# Nanobody mutations against a Roadblock/LAMTOR2 domain protein

The target was a Roadblock/LAMTOR2 domain-containing protein from a Candidatus Helarchaeota archaeon.

Target sequence: MSYDDLVNNIMTQNPSITAIAIESNGSIIYQTSNWDLSGDLSSVIGIWSSSQGGGSLNIQGIKYICLEVIPERLIATNVKGQGHIVAFKGNSGNRIITYVSPDGDTRGALAVLTELAAYF

Starting nanobody, numbered sequentially: QVQLVESGGGLVQAGGSLRLSCGASGTNIAAYSMGWYRQASGKQRELVASISRLGSTEYADSVKGRFTISRDNAKNTVYLQMNSLKPEDTAVYYCKASQYIGSRTIEYWGQGTQVTVSS

Predicted complex (target, then binder):
């Protein structure tokens, strides 16, 4: 499954996921045209690799408070209703980082990524 | 390089029907709210119909009960079924895709298709 096909599958299953980036070994290997994480990636990975003390992310000028950070996944939300970040580590070790619209369900987004973990 | 391309416009007699299509490329419309707007000669562009990512619809009062917006995400296409057409429906019809990413609104517009309703 190509990354284009994977991303189309994800967004079709959960239309509240409106932007996606895929990371491998510290680099963006795919991202949707509406989102550019290249300037924020190192801080996201840094927070994800840290201890379970919480924290916050800044992505393209928006602050997200981490709600859950474990090696397998990261969930964060903007407390002003500007959306959510749901991210997951696939079976190959690549990490998928998604933006979820404010009206979206972060657990529903996580479920889609978990189901497709064999493909990234 | 997102593109929206409208088709299905043309000349039709009053009381007739047309179906407009808006095909998208370079993106997946499942992530977008989609809309049809129209602009008659000498007038401002106005909303005709919109459909959210989750399928919720909105219509201008002037077209309620006559026009239906729908989306087929598998074909990356949005439609406008126009029934019981009136001369006042004559306009260029534009497809719009929009989405929200954080505090940013992203919009794309098609080039438009002419609909002419003769009396």
């Amino acid at each position: 499954m190509s990354y284009d096909d994977l991303v189309n599958n994800i967004m079709t299953q959960n239309p509240s996921i409106t932007a996606i980036a895929i990371e491998s070994n510290g680099s963006i290997i795919y991202q949707t045209s509406n989102w550019d994480l290249s300037g924020d990636l190192s801080s996201v990975i840094g927070i994800w690799s840290s201890s379970q003390g919480g924290g916050s992310l800044n992505i393209q000028g928006i602050k997200y408070i981490c709600l859950e950070v474990i090696p397998e996944r990261l969930i964060a939300t903007n407390v002003k209703g500007q959306g959510h970040i749901v991210a997951f580590k696939g079976n190959s070790g690549n990490r998928i980082i998604t933006y979820v619209s404010p009206d979206g369900d972060t657990r529903g987004a996580l479920a889609v990524l978990t189901e497709l973990a064999a493909y990234f | 390089q997102v593109q929206l391309v409208e088709s299905g416009g043309g000349l039709v007699q009053a009381g007739g029907s047309l179906r407009l299509s808006c095909g998208a490329s370079g993106t997946n419309i499942a992530a977008y709210s989609m809309g049809w707007y129209r602009q008659a000669s000498g007038k401002q562009r106005e909303l005709v119909a919109s459909i959210s990512r989750l399928g919720s619809t909105e219509y201008a009062d002037s077209v309620k009960g006559r026009f239906t917006i729908s989306r087929d995400n598998a074909k990356n296409t949005v439609y406008l079924q126009m029934n019981s057409l009136k001369p006042e429906d004559t306009a260029v019809y534009y497809c719009k895709a929009s989405q929200y990413i954080g505090s940013r609104t992203i919009e794309y517009w098609g080039q438009g298709t002419q609909v002419t309703v003769s009396s």

All structures and effects described here were predicted computationally, not measured.

## Round 1: tyrosine 32 to isoleucine, leucine 54 to threonine

Predicted affinity diminished with these CDR1 and CDR2 mutations, so the starting nanobody remained the baseline. Neither version could be placed reliably on the target, leaving no contacts to explain the drop.

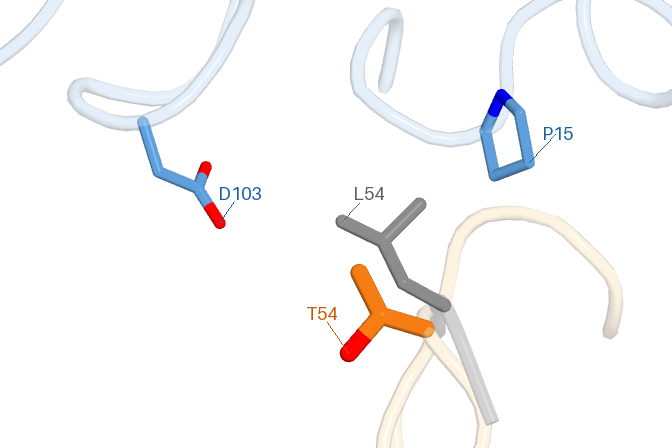
Leucine 54 to threonine with target Pro15 and Asp103 (old side chain gray, new orange, target residues blue). Throughout, dashed lines are the polar contacts of just the one model drawn; the text follows the consensus of the predictions, so the two can differ.

## Round 2: glycine 102 to glutamine

This CDR3 mutation was beneficial for predicted binding and became the baseline. A well-defined pose emerged, with Gln102 hydrogen bonding to target Trp35, Tyr64 and the Ile59 backbone. It also packed against Ile62 and Tyr99, bonding to the latter through its own backbone. Glutamine's amide both donates and accepts hydrogen bonds, which probably anchored the loop.

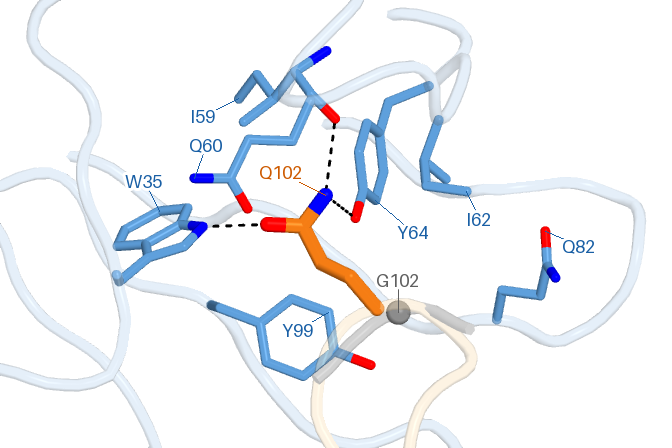
Glycine 102 to glutamine with target Trp35, Ile59, Ile62, Tyr64 and Tyr99.

## Round 3: glutamine 102 to phenylalanine

Following this mutation, the nanobody was expected to bind far less tightly, and Gln102 stayed. The pose became uncertain. A phenyl ring cannot replace the hydrogen bonds to target Trp35, Tyr64 and Ile59, suggesting that hydrophobic bulk was not enough here.

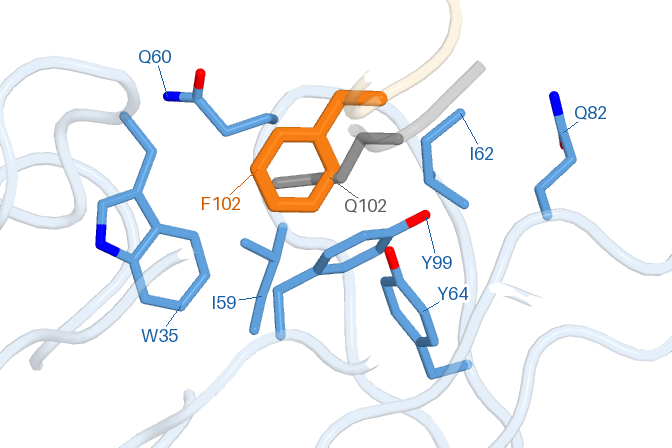
Glutamine 102 to phenylalanine with target Trp35, Ile59 and Tyr64.

## Round 4: isoleucine 101 to glutamine

Under this CDR3 mutation, modelled binding was worse, and the baseline stood. Ile101 had rested against target Asn34, Trp35 and Tyr99, whereas glutamine gave no dependable pose. A polar amide probably suited that largely aromatic surface poorly.

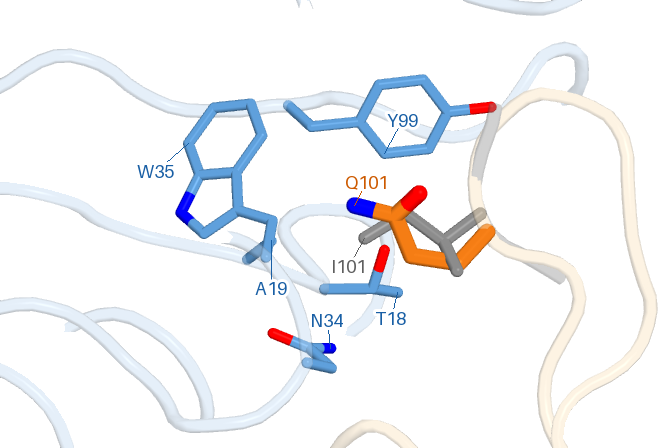
Isoleucine 101 to glutamine with target Asn34, Trp35 and Tyr99.

## Round 5: glycine 26 to lysine, isoleucine 106 to valine

The predicted effect was neutral, and neither mutation was kept. Gly26 in CDR1 had only grazed target Ser33, as Ile106 in CDR3 had Asn34. Their replacements made no lasting contact, so apparently little was at stake.

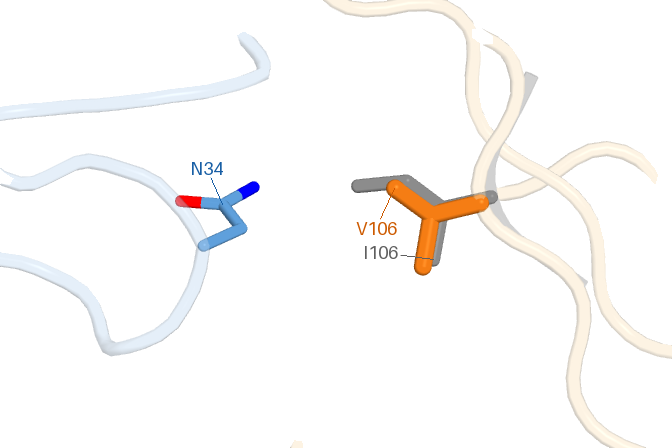
Isoleucine 106 to valine with target Asn34.

## Round 6: isoleucine 101 to tyrosine

Predicted affinity fell far below the baseline, and tyrosine was dropped. Isoleucine's packing against target Asn34, Trp35 and Tyr99 gave way to an unreliable pose. The ring may have been too large for the space.

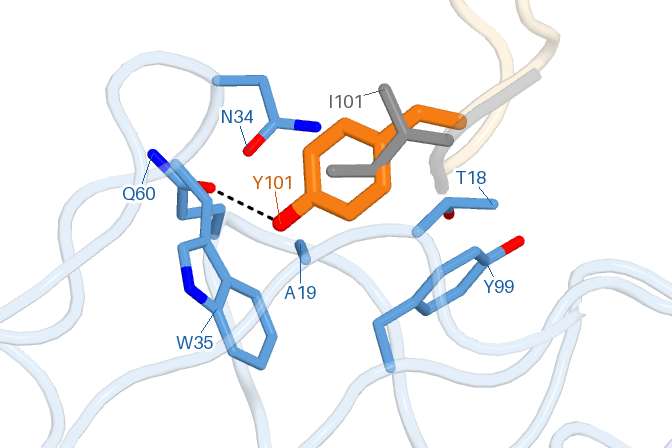
Isoleucine 101 to tyrosine with target Asn34, Trp35 and Tyr99.

## Round 7: isoleucine 101 to threonine, glutamine 102 to glycine

This pair was harmful to predicted binding and was discarded. No clear pose remained. Glycine removed the amide that bonded to target Trp35 and Tyr64, while threonine brought a hydroxyl to a hydrophobic contact. Either could have been responsible.

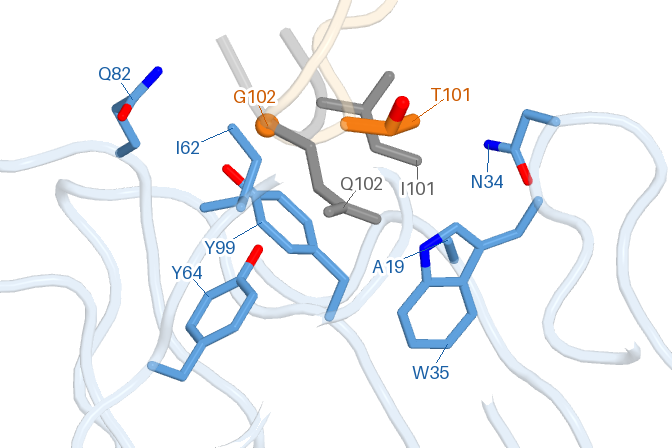
Isoleucine 101 to threonine and glutamine 102 to glycine with target Asn34, Trp35, Tyr64 and Tyr99.

## Round 8: glycine 26 to threonine, isoleucine 101 to valine

With these mutations, the nanobody was expected to bind more tightly, and both entered the baseline. Thr26 made no stable contact. Val101 kept target Asn34 and Trp35, trading Tyr99 for Ala19. Neighboring binder Tyr100 gained packing against target Tyr99 and a backbone hydrogen bond to Thr18. The smaller valine may have let the loop settle, although it was not tested alone.

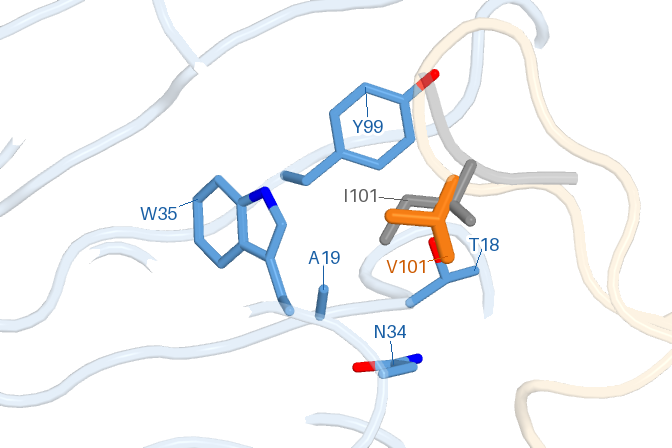
Isoleucine 101 to valine with target Thr18, Ala19, Asn34, Trp35 and Tyr99.

## Round 9: alanine 31 to glutamate, tyrosine 100 to arginine

Modelled binding was much worse under this pair, so neither was retained. Ala31 in CDR1 had touched target Met11, and Tyr100 had lain against target Tyr99 and Pro102. Adding charges at both sites left the pose unresolved, with no way to apportion the blame.

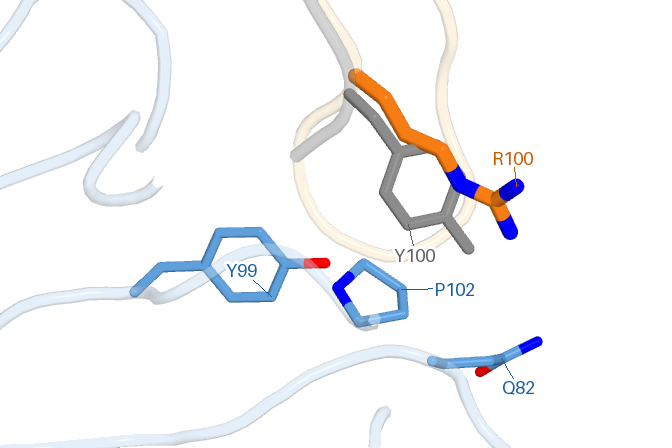
Tyrosine 100 to arginine with target Tyr99 and Pro102.

## Round 10: tyrosine 100 to glutamate

The computed effect was favorable, making this the baseline. Glu100 gave up target Pro102 but preserved the Thr18 backbone bond and Tyr99 packing. It added hydrogen bonds to Tyr99 and Ser101, whose hydroxyls are good partners for a carboxylate.

Elsewhere, binder Leu54 reached target Pro15 and binder Ser103 bonded to Gln82. Binder Arg53 and Arg104 lost their bonds to target Ser101 and Asn34, respectively.

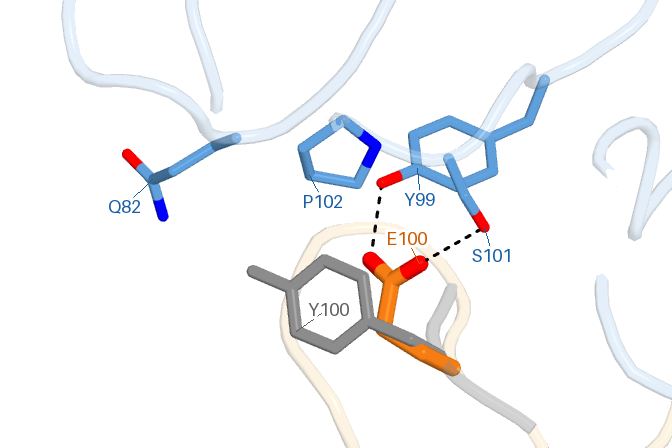
Tyrosine 100 to glutamate with target Tyr99, Ser101 and Pro102.

## Round 11: valine 101 to isoleucine, isoleucine 106 to leucine

Predicted affinity declined, and the baseline was unchanged. Ile101 lacked valine's contacts with target Ala19 and Trp35, and Leu106 only brushed Asn34. Binder Arg53 regained target Ser101, but Glu100 lost Tyr99 and Leu54 lost Pro15. This fitted a preference for valine at 101, though Leu106 could have contributed.

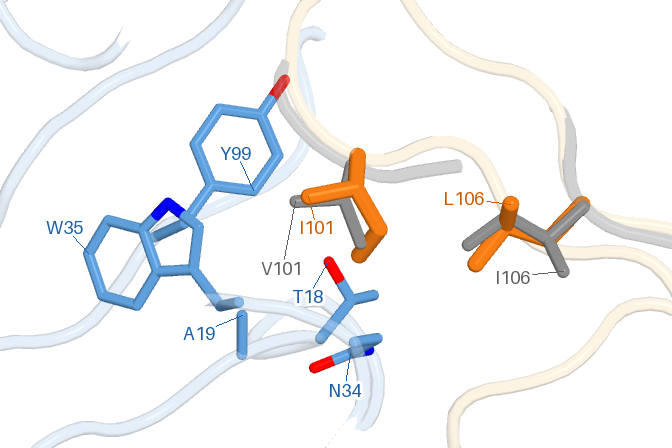
Valine 101 to isoleucine and isoleucine 106 to leucine with target Ala19, Asn34 and Trp35.

## Round 12: arginine 53 to serine, glutamine 102 to glycine

These mutations were very harmful to predicted binding and were rejected. Ser53 in CDR2 still bonded to the target's Pro15 backbone but lost the packing there and the salt bridge to Asp103. Gly102 kept only its backbone bond to Tyr99. Binder Asn28 and Glu100 also lost bonds to target Asn8 and Tyr99, so the damage was widespread and not attributable to one mutation.

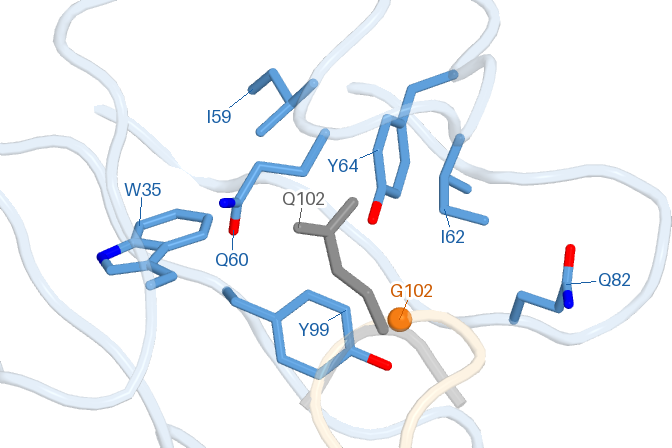
Glutamine 102 to glycine with target Trp35, Ile59, Tyr64 and Tyr99.

## Round 13: asparagine 28 to leucine, glutamine 99 to threonine

After this pair, tighter binding was predicted, and both joined the baseline. In CDR1, Leu28 exchanged hydrogen bonds with target Asn8 and Thr12 for packing against helix residues Val7 and Asn8. In CDR3, Thr99 gave up bonds to Thr18 and Asn34, only skimming them.

Binder Ala30, Arg53 and framework Asn73 gained contacts with target Met11, Thr18 and Asn8, respectively. The Arg53 salt bridge disappeared, as did the bonds to target Ser101 and Gln82. Better packing plausibly outweighed these polar losses, but neither mutation was isolated.

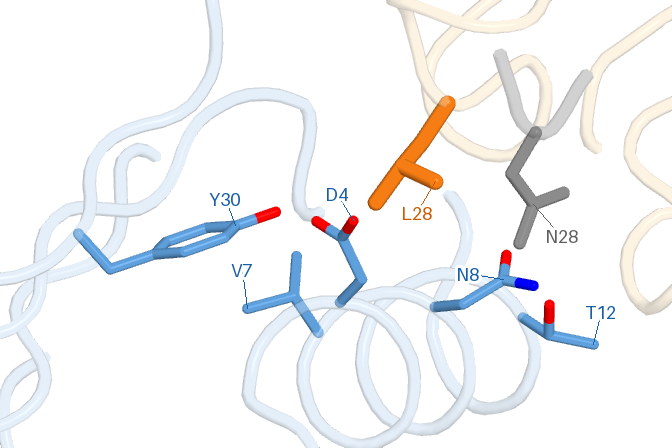
Asparagine 28 to leucine with target Val7, Asn8 and Thr12.

## Round 14: arginine 53 to tyrosine

Modelled binding was far worse under this mutation, so Arg53 stayed. Tyrosine still touched target Pro15 but lost the bond to its backbone and the packing against Thr18. Binder Ala31 and Asn73 also lost target Met11 and Thr12. A rigid ring probably could not follow arginine's flexible path.

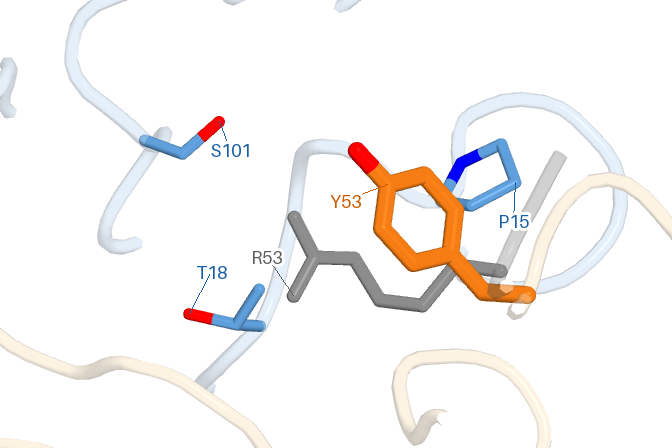
Arginine 53 to tyrosine with target Pro15 and Thr18.

## Round 15: leucine 28 to isoleucine

The effect on predicted binding was favorable, and Ile28 entered the baseline. It held target Val7 and Asn8 and added Asp4, while binder Val101 picked up Thr18. With size and hydrophobicity essentially unchanged, isoleucine's branching probably matched the helix better.

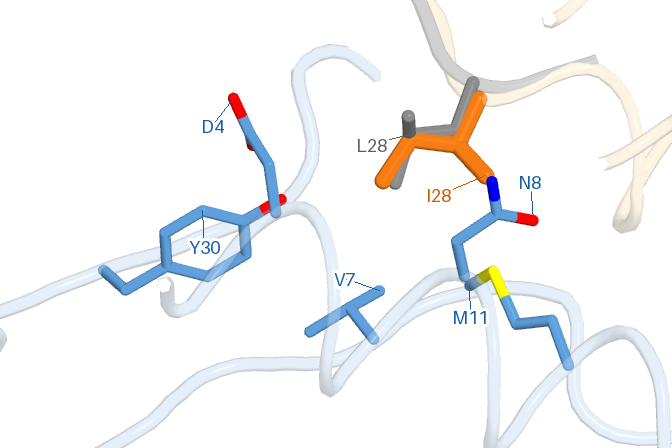
Leucine 28 to isoleucine with target Asp4, Val7 and Asn8.

## Round 16: alanine 30 to valine

Predicted affinity dropped sharply, and Ala30 was kept. Valine added target Asn8 to the existing Met11 contact, but binder Ile28, Ala31 and Tyr32 lost their holds on Asn8, Thr18 and Asn34, respectively. The extra bulk probably wedged CDR1 away.

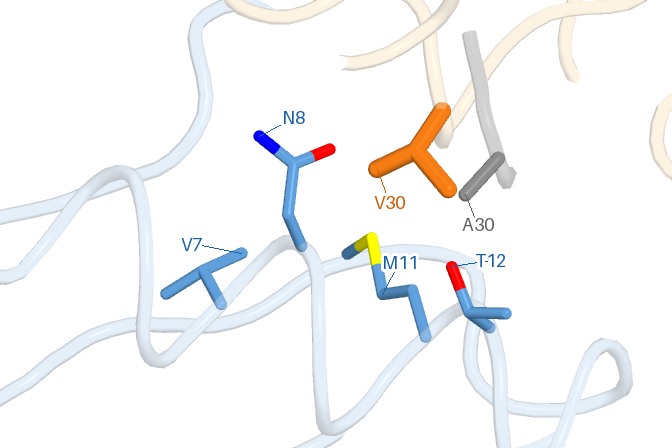
Alanine 30 to valine with target Asn8 and Met11.

## The final design

The round 15 design was best overall, with a confidently modelled interface and far better predicted binding than the start. It carried Thr26, Ile28, Thr99, Glu100, Val101 and Gln102.

Final sequence: QVQLVESGGGLVQAGGSLRLSCGASTTIIAAYSMGWYRQASGKQRELVASISRLGSTEYADSVKGRFTISRDNAKNTVYLQMNSLKPEDTAVYYCKASTEVQSRTIEYWGQGTQVTVSS

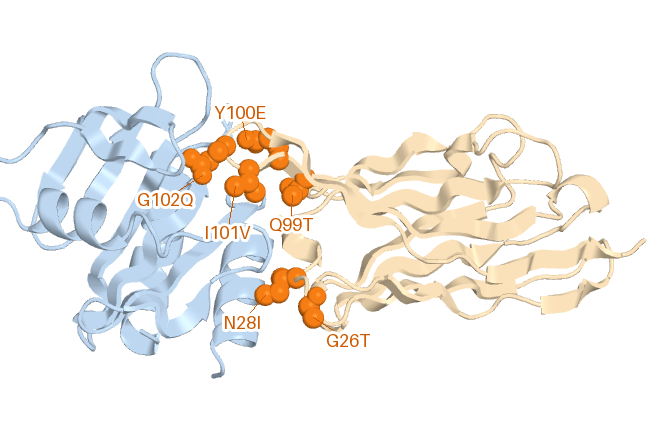
The final complex, target pale blue and nanobody pale orange, with mutated side chains as orange spheres.

## What this target wants

The predictions favored an interface anchored by CDR3. That meant glutamine at binder position 102 to bond with target Trp35, Tyr64 and Ile59, a compact hydrophobe such as valine at 101 against Ala19 and Trp35, and glutamate at 100 to bond with Tyr99.

Along the target helix, they favored isoleucine at binder position 28 against Asp4, Val7 and Asn8, and a small alanine at 30 beside Met11. In CDR2, they favored keeping arginine at 53 against target Pro15 and Thr18.

The substitutions they disfavored on their own were phenylalanine at 102, glutamine or tyrosine at 101, tyrosine at 53 and valine at 30. Added bulk was worth avoiding at the snug positions, even when it created a new contact.